Side-chain substitutions in a nanobody against a winged helix-turn-helix regulator

The target was a winged helix-turn-helix transcriptional regulator from Bacteroidota, possibly a single domain of that protein.

Target sequence: MGGAIESLTERQVEILELIKENNKIAYREVAQRLEINNSAVQAHFDTLKEKDIIERIGDTRGYWKILKR

Starting nanobody: EVQLVESGGGLVQAGESLRLSCAASGSTSGIRLTGWYRQPPGKQREGVAAIVLDILILYAESVKGRFAISKANAKNTVYLQMNSLRPEDTAVYYCKVMLPGVDYWGQGTQVTVSS

The two are predicted to dock like this:
Amino acid sequence: MGGAIESLTERQVEILELIKENNKIAYREVAQRLEINNSAVQAHFDTLKEKDIIERIGDTRGYWKILKR
Amino acid sequence: EVQLVESGGGLVQAGESLRLSCAASGSTSGIRLTGWYRQPPGKQREGVAAIVLDILILYAESVKGRFAISKANAKNTVYLQMNSLRPEDTAVYYCKVMLPGVDYWGQGTQVTVSS
Repeated sequence: MGGAIESLTERQVEILELIKENNKIAYREVAQRLEINNSAVQAHFDTLKEKDIIERIGDTRGYWKILKR
Repeated sequence: EVQLVESGGGLVQAGESLRLSCAASGSTSGIRLTGWYRQPPGKQREGVAAIVLDILILYAESVKGRFAISKANAKNTVYLQMNSLRPEDTAVYYCKVMLPGVDYWGQGTQVTVSS
């Protein structure tokens, strides 16, 4: 992985792909599909939010919006 | 297998522009990310700009407003337009593509910006 903080990791790109397929995907399904634990999934989602790449619309019954610059 | 060839680097004065090209060949279906990275002298490689899933364009904060990434799908080529160049933009510039489970890198092209 390169050193730049703006560069997305492969896991983060995979998560974006999953959101593109199903913007209501639950963390547990992401964890299952990527074979990583829930805390790792949450850390990736937190990073994507910090970079203004995704936004949670609504609460538990909401969805993930991919922010197109 | 994907092969990437960068071109367009060179020596320029501060404030000038350059356009880098990265021609991709081989098995290019399934690319998830195409991007430009740079390695300044004595520093680690850092991300500059990327196109992700054909829906996102991301830039390093230091280049926003000055650099523009684009691609020409018919030519399998990605470009980096670099305007208002500064000495701190001096680096070897690499293109990268990300496919499932593997990244491919070009060999790099030198950009040198003198004051």

All structures and binding outcomes described here were predicted by computer, and none was measured.

1. The first candidate changed the binder's arginine 32 to valine, isoleucine 57 to leucine and leucine 99 to alanine (numbering runs sequentially along each chain). Arg32, in CDR1, had formed salt bridges with target Glu10, Glu14 and Glu17 and rested against Val13. Ile57 in CDR2 and Leu99 in CDR3 had only grazed target Arg69 and Glu10, respectively. The candidate came out behind in the prediction, so the starting design remained the parent. It could not be placed reliably on the target, which left the cause unclear.

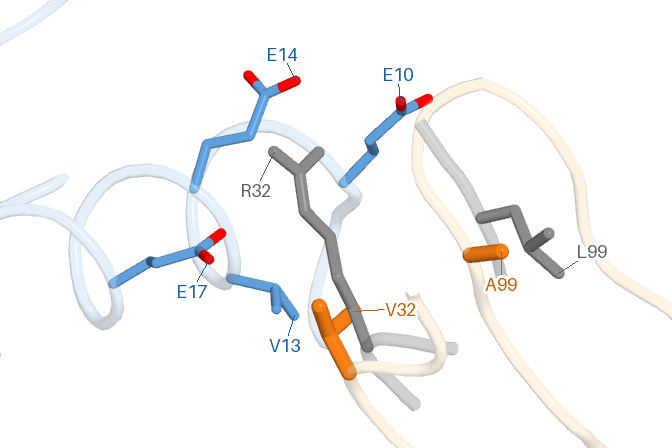
Arginine 32 to valine and leucine 99 to alanine near target Glu10, Val13, Glu14 and Glu17, with old side chains gray, new ones orange and target residues blue. These views use one predicted model apiece and draw its polar contacts as dashes; only those that persist from model to model count as bonds in the text.

2. Next came valine 52 to glutamate in CDR2, with lysine 96 to serine and leucine 99 to asparagine in CDR3. Val52 had lain against target Val13, Lys96 had no lasting contact, and Leu99 had brushed target Glu10. The predicted effect was strongly negative. No dependable binding arrangement emerged. Putting a charge against a nonpolar side chain may have been costly, although that substitution was not tested alone.

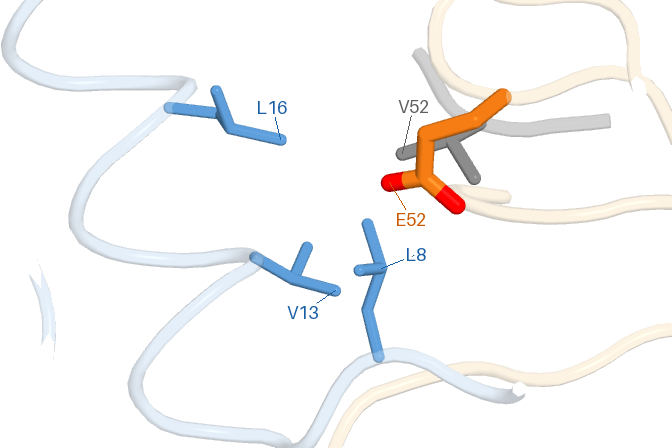
Valine 52 to glutamate beside target Leu8, Val13 and Leu16.

3. This candidate combined glycine 30 to asparagine, arginine 32 to leucine and leucine 53 to valine. In CDR1, Gly30 had no regular partner, while Arg32 had paired with the target's glutamates. Leu53 in CDR2 had touched target Val13, Leu16 and Glu17. The modelled interface improved, and the candidate became the parent. Leu32 kept the contact with target Val13 without the salt bridges. Val53 stayed against target Leu16 and Glu17 and gained a backbone hydrogen bond to Lys20. Asn30 found no partner, and binder Leu58 left target Ile53. The shorter Val53 may have let its backbone settle closer, but the credit could not be divided.

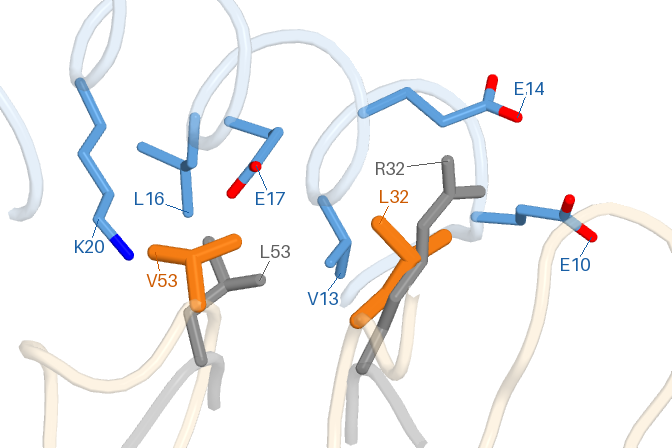
Leucine 53 to valine and arginine 32 to leucine, with target Glu10, Val13, Glu14, Leu16, Glu17 and Lys20.

4. Leucine 32 to alanine was paired with leucine 58 to phenylalanine. Leu32 had contacted target Val13, and Leu58 in CDR2 had covered target Met1 and Ile5. In the prediction, the pair came out behind the parent. The binder shifted, bringing Ala32 to target Glu17 and Phe58 to target Ile5, Glu6 and Leu8. Backbone hydrogen bonds from binder Gly47 to target Glu6 and from binder Gly101 to target Glu10 disappeared, and binder Asp103 approached the similarly charged Glu10. These changes probably outweighed the new packing.

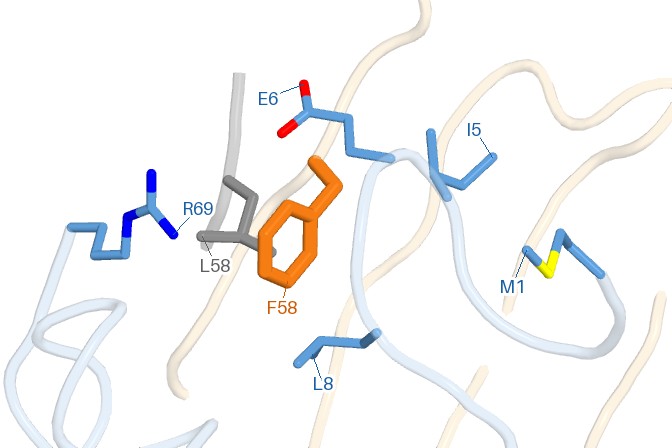
Leucine 58 to phenylalanine among target Met1, Ile5, Glu6, Leu8 and Arg69.

5. A single substitution, serine 29 to alanine, altered a CDR1 residue that had no persistent contact with the target. The predicted effect was neutral, and the parent was kept. Ala29 was equally uninvolved, which likely explained why removing the hydroxyl mattered so little.

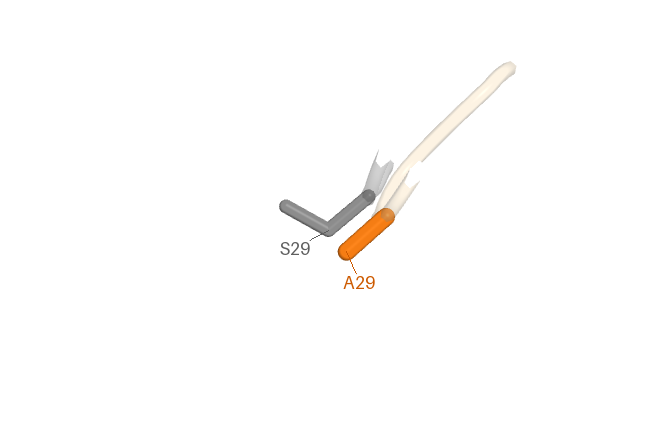
Serine 29 to alanine, with no target residue near enough to be drawn.

6. Alanine 50 to leucine and valine 53 to aspartate in CDR2 accompanied methionine 98 to tyrosine in CDR3. Ala50 had faced target Ile5, Val53 had engaged target Leu16, Glu17 and Lys20, and Met98 had lain across target Glu10 and Val13. The modelled interface deteriorated sharply. Without a trustworthy model of the complex, no new contacts could be assigned. Aspartate may have been repelled by target Glu17, and either of the larger side chains may have caused crowding.

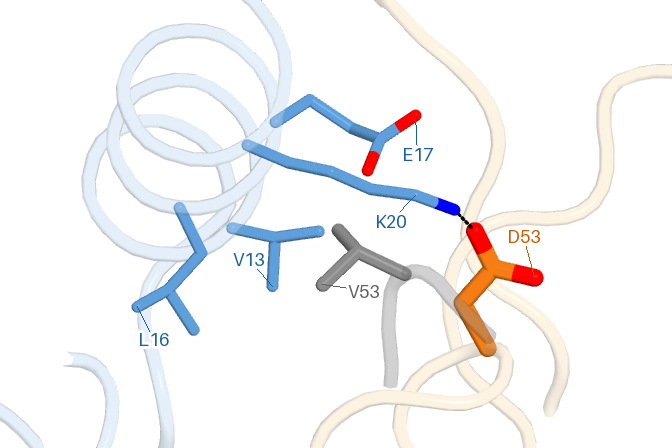
Valine 53 to aspartate near target Val13, Leu16, Glu17 and Lys20.

7. The next candidate carried leucine 32 to tyrosine and leucine 56 to lysine. Leu32 had rested on target Val13, while Leu56 in CDR2 had lightly touched target Leu16, Ile53 and Leu67. It came out far behind in the prediction. Yet Tyr32 still met target Val13, and Lys56 hydrogen-bonded to the target backbone at Asp52, Leu67 and Arg69 while leaning on Ile53 and Lys68. The contacts did not explain the result, though stripping water from a lysine can cost more than its new bonds repay.

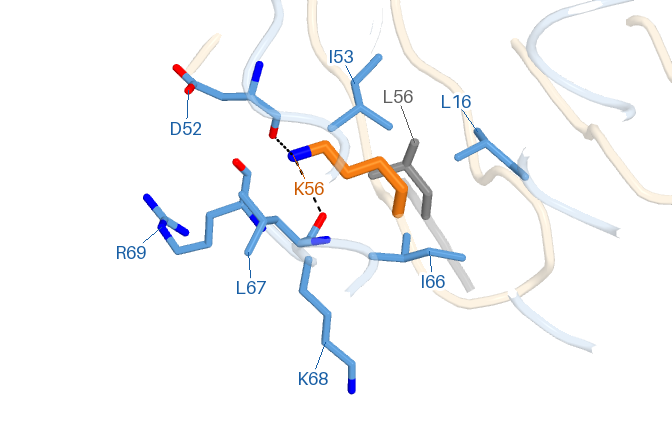
Leucine 56 to lysine with target Asp52, Ile53, Leu67, Lys68 and Arg69.

8. Leucine 58 to arginine came with glycine 101 to proline. Leu58 had sat against target Met1 and Ile5, and Gly101 in CDR3 had made a backbone hydrogen bond to target Glu10. The predicted effect was negative. Arg58 lay against target Ile53 instead, and Pro101 only skimmed Glu10. Proline has no backbone amide hydrogen to donate, so the lost bond and the lost Ile5 contact were both plausible causes. Extra packing by binder Leu32 and Pro100 apparently did not compensate.

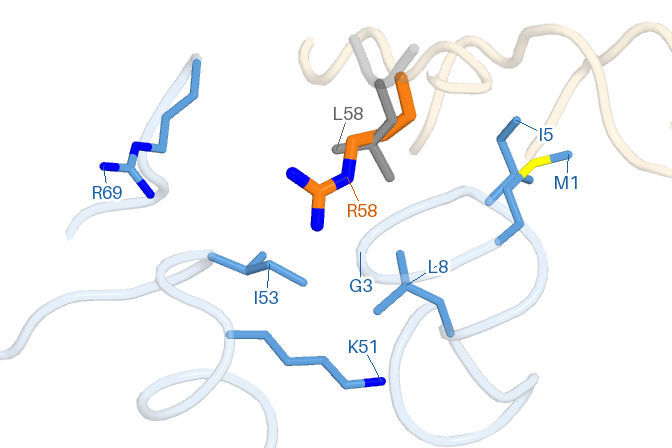
Leucine 58 to arginine near target Met1, Ile5, Leu8 and Ile53.

9. Within CDR2, this candidate changed alanine 50 to phenylalanine, leucine 56 to valine and tyrosine 59 to leucine. Ala50 had contacted target Ile5. Leu56 had grazed target Leu16, Ile53 and Leu67, and Tyr59 had brushed target Met1 and Ile5. The modelled interface deteriorated. Phe50 reached target Ile5 and Ser7, Val56 met target Ile53, and Leu59 stayed marginal. Meanwhile, binder Tyr37 and Leu58 lost their hold on Ile5, and binder Gly47 lost its bond to target Glu6. The bulky ring may have displaced its neighbours.

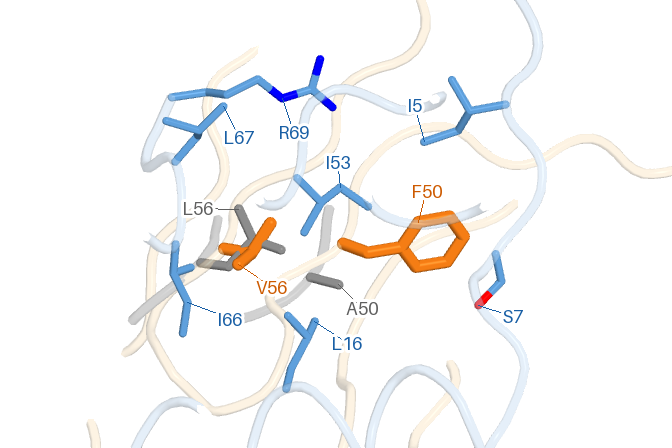
Leucine 56 to valine and alanine 50 to phenylalanine, with target Ile5, Ser7, Leu16 and Ile53.

10. Proline 100 to tyrosine and aspartate 103 to glutamate both lay in CDR3. Pro100 had scarcely reached target Glu10, and Asp103 had no stable contact. This candidate came out ahead in the prediction and became the parent. Tyr100 spread over target Glu14, Glu17 and Leu34. Binder Leu32 gained packing against the same glutamates, and binder Leu33 against target Val13. Glu103 sat near target Glu10, normally an unfavorable pairing, so the broad aromatic contact seemed the likelier source of the gain.

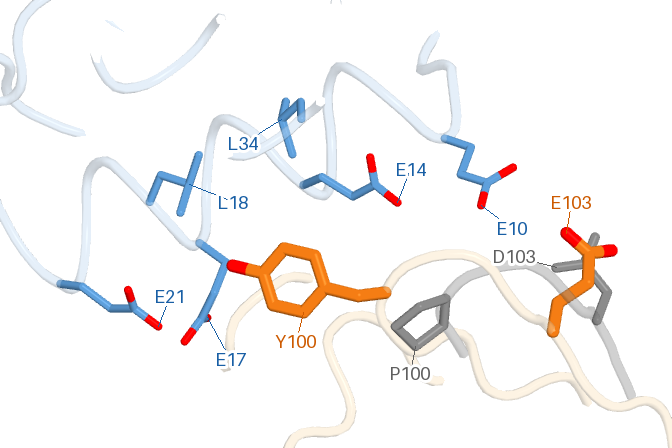
Proline 100 to tyrosine and aspartate 103 to glutamate, with target Glu10, Glu14, Glu17 and Leu34.

11. Leucine 33 to phenylalanine was tested alone, at a CDR1 position that had touched target Val13. The predicted effect was positive, and the substitution was carried into a new parent. Phe33 kept that contact while binder Leu32 gave it up, and binder Val102 gained a backbone hydrogen bond to target Glu10. The larger ring probably filled the space over Val13 more fully and may have helped seat CDR3.

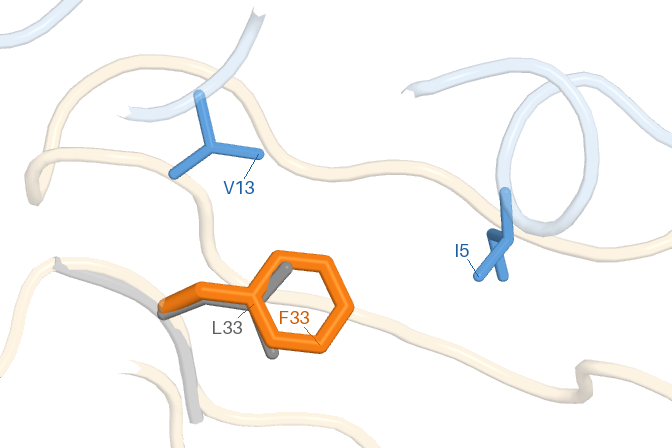
Leucine 33 to phenylalanine with target Ile5 and Val13.

12. Valine 52 to leucine, valine 53 to arginine and isoleucine 55 to methionine were combined in CDR2. Val52 had contacted target Leu8 and Val13, Val53 had engaged target Leu16, Glu17 and Lys20, and Ile55 had lain against target Lys20, Ile66 and Lys68. The prediction put this candidate far behind the parent. It gave no convincing bound structure. Each substitution replaced a compact, beta-branched side chain with a longer one, which may have overfilled a close-fitting surface.

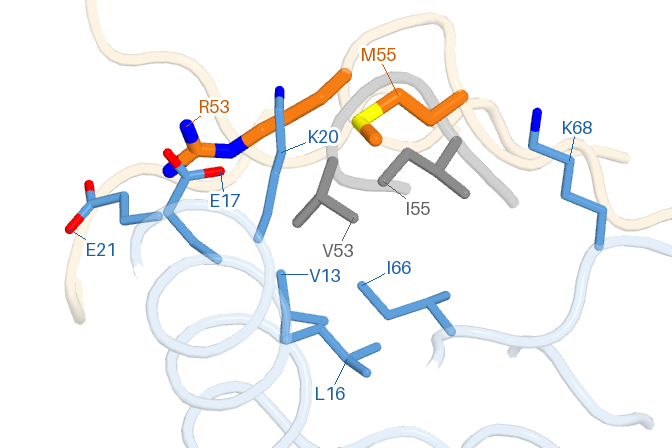
Valine 53 to arginine and isoleucine 55 to methionine, overlaid on the parent's pose near target Leu16, Glu17, Lys20, Ile66 and Lys68.

13. Tyrosine 100 to proline restored the starting residue at that position. In the parent, Tyr100 had covered target Glu14, Glu17, Leu18 and Leu34. The modelled interface deteriorated, so tyrosine stayed. Pro100 made only glancing contact with target Glu10 and Glu14, and binder Ile55 lost target Lys68. Because binder Glu103 was unchanged, this reversal isolated the tyrosine's value, which probably came from its reach toward the target's leucines.

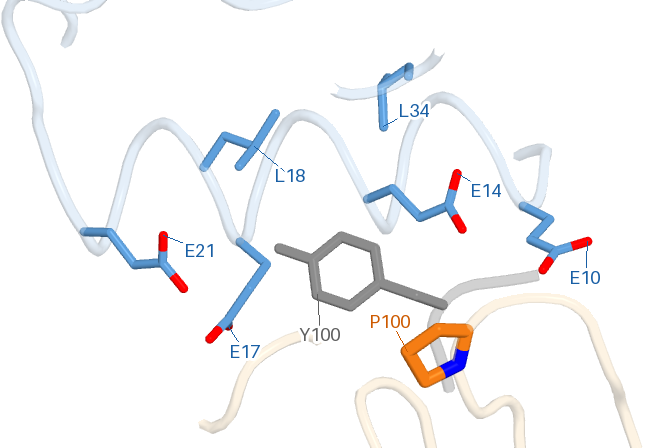
Tyrosine 100 to proline with target Glu10, Glu14, Glu17, Leu18 and Leu34.

14. Leucine 32 to lysine placed a positive charge where the leucine had rested against target Glu14 and Glu17. The predicted effect was large and negative. Lys32 did form a salt bridge with Glu17, but binder Tyr100 lost target Glu17 and Leu34, and binder Ile55 lost target Lys20. The lysine may have competed with the tyrosine for Glu17, gaining a charge pair at the expense of broader packing.

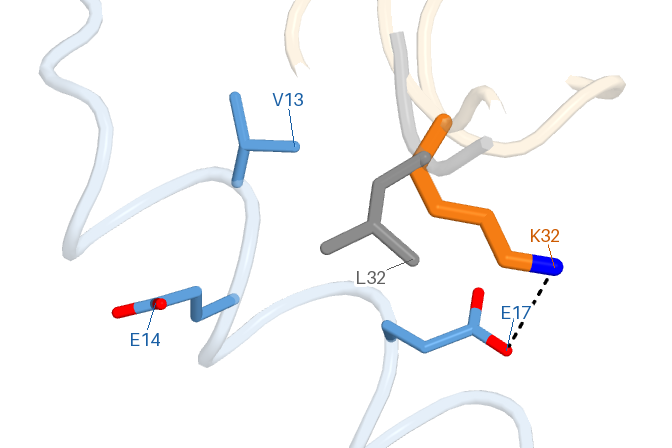
Leucine 32 to lysine beside target Val13, Glu14 and Glu17.

15. Another candidate joined leucine 32 to tyrosine, methionine 98 to tryptophan and glycine 101 to lysine. Leu32 had touched target Glu14 and Glu17, Met98 had met target Val13, and the Gly101 backbone had hydrogen-bonded to target Glu10 and Glu14. The modelled interface deteriorated severely. Tyr32 retained target Glu17, and Trp98 contacted target Val13 and hydrogen-bonded to Glu10. However, Lys101 lacked the backbone bonds, and binder Tyr100 came away from target Glu14, Glu17 and Leu34. The added rings may have pushed CDR3 out of position.

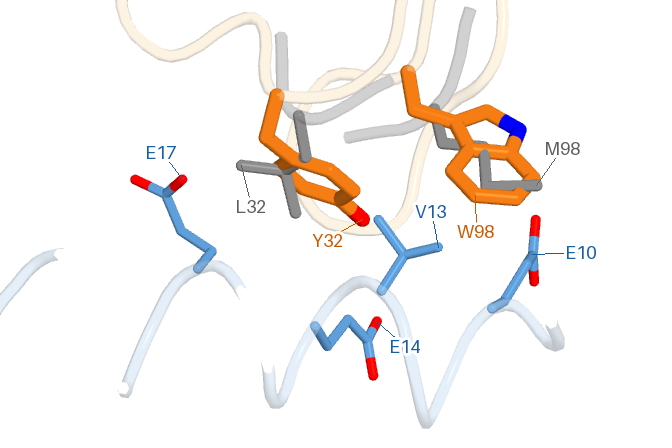
Leucine 32 to tyrosine and methionine 98 to tryptophan, with target Glu10, Val13, Glu14 and Glu17.

16. Glycine 101 to lysine was paired with valine 102 to threonine. Both old residues had made backbone hydrogen bonds to target Glu10, and Gly101 also to target Glu14. The candidate came out about level in the prediction, and the parent was retained. The backbone bonds survived, and Lys101 added a salt bridge to target Glu35, perhaps too exposed to water to contribute much. This suggested that the lysine alone did not account for the outcome of candidate 15.

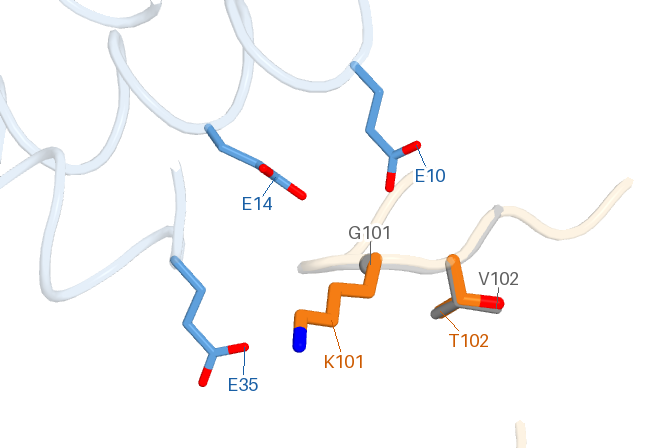
Glycine 101 to lysine and valine 102 to threonine, with target Glu10, Glu14 and Glu35.

The best design overall was candidate 11, which came out far ahead of the start in the prediction and had a confidently modelled interface. It carried glycine 30 to asparagine, arginine 32 to leucine, leucine 33 to phenylalanine, leucine 53 to valine, proline 100 to tyrosine and aspartate 103 to glutamate.

Final nanobody: EVQLVESGGGLVQAGESLRLSCAASGSTSNILFTGWYRQPPGKQREGVAAIVVDILILYAESVKGRFAISKANAKNTVYLQMNSLRPEDTAVYYCKVMLYGVEYWGQGTQVTVSS

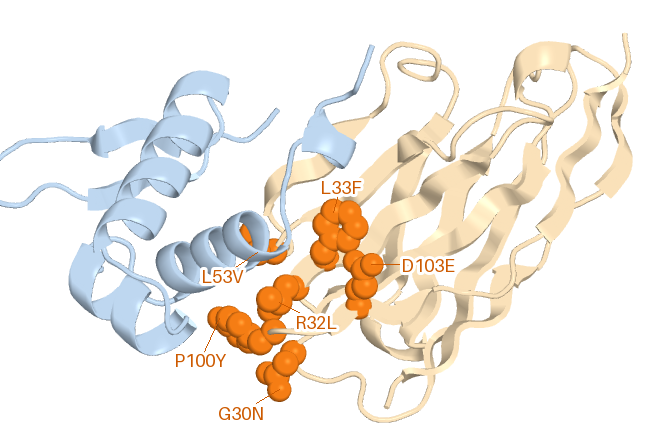
The whole final complex, with the target pale blue, the binder pale orange and the side chains that differ from the start as orange spheres.

Although the target's contact helix was rich in glutamate, the predictions favored covering it with fitted nonpolar and aromatic side chains. The clearest evidence supported binder Phe33 on target Val13, binder Tyr100 across target Glu14, Glu17, Leu18 and Leu34, and leucine over lysine at binder position 32. The backbone at binder positions 101 and 102 supplied hydrogen bonds to target Glu10, with some freedom in the side chains.

In CDR2, the predictions favored keeping compact Val52, Val53 and Ile55 against target Leu8, Val13, Leu16 and Ile66, alongside a salt bridge from binder Asp54 to target Lys20. Binder Ala50, Leu58 and framework Tyr37 surrounded target Ile5, while framework Gly47 bonded to target Glu6. Candidates fell behind when they brought charges to binder positions 52, 53, 56 or 58, extra bulk to 32, 50, 58 or 98, or proline to 101, although these warnings all came from combined substitutions. Above all, the predictions disfavored new contacts that came at the expense of existing packing and backbone hydrogen bonds.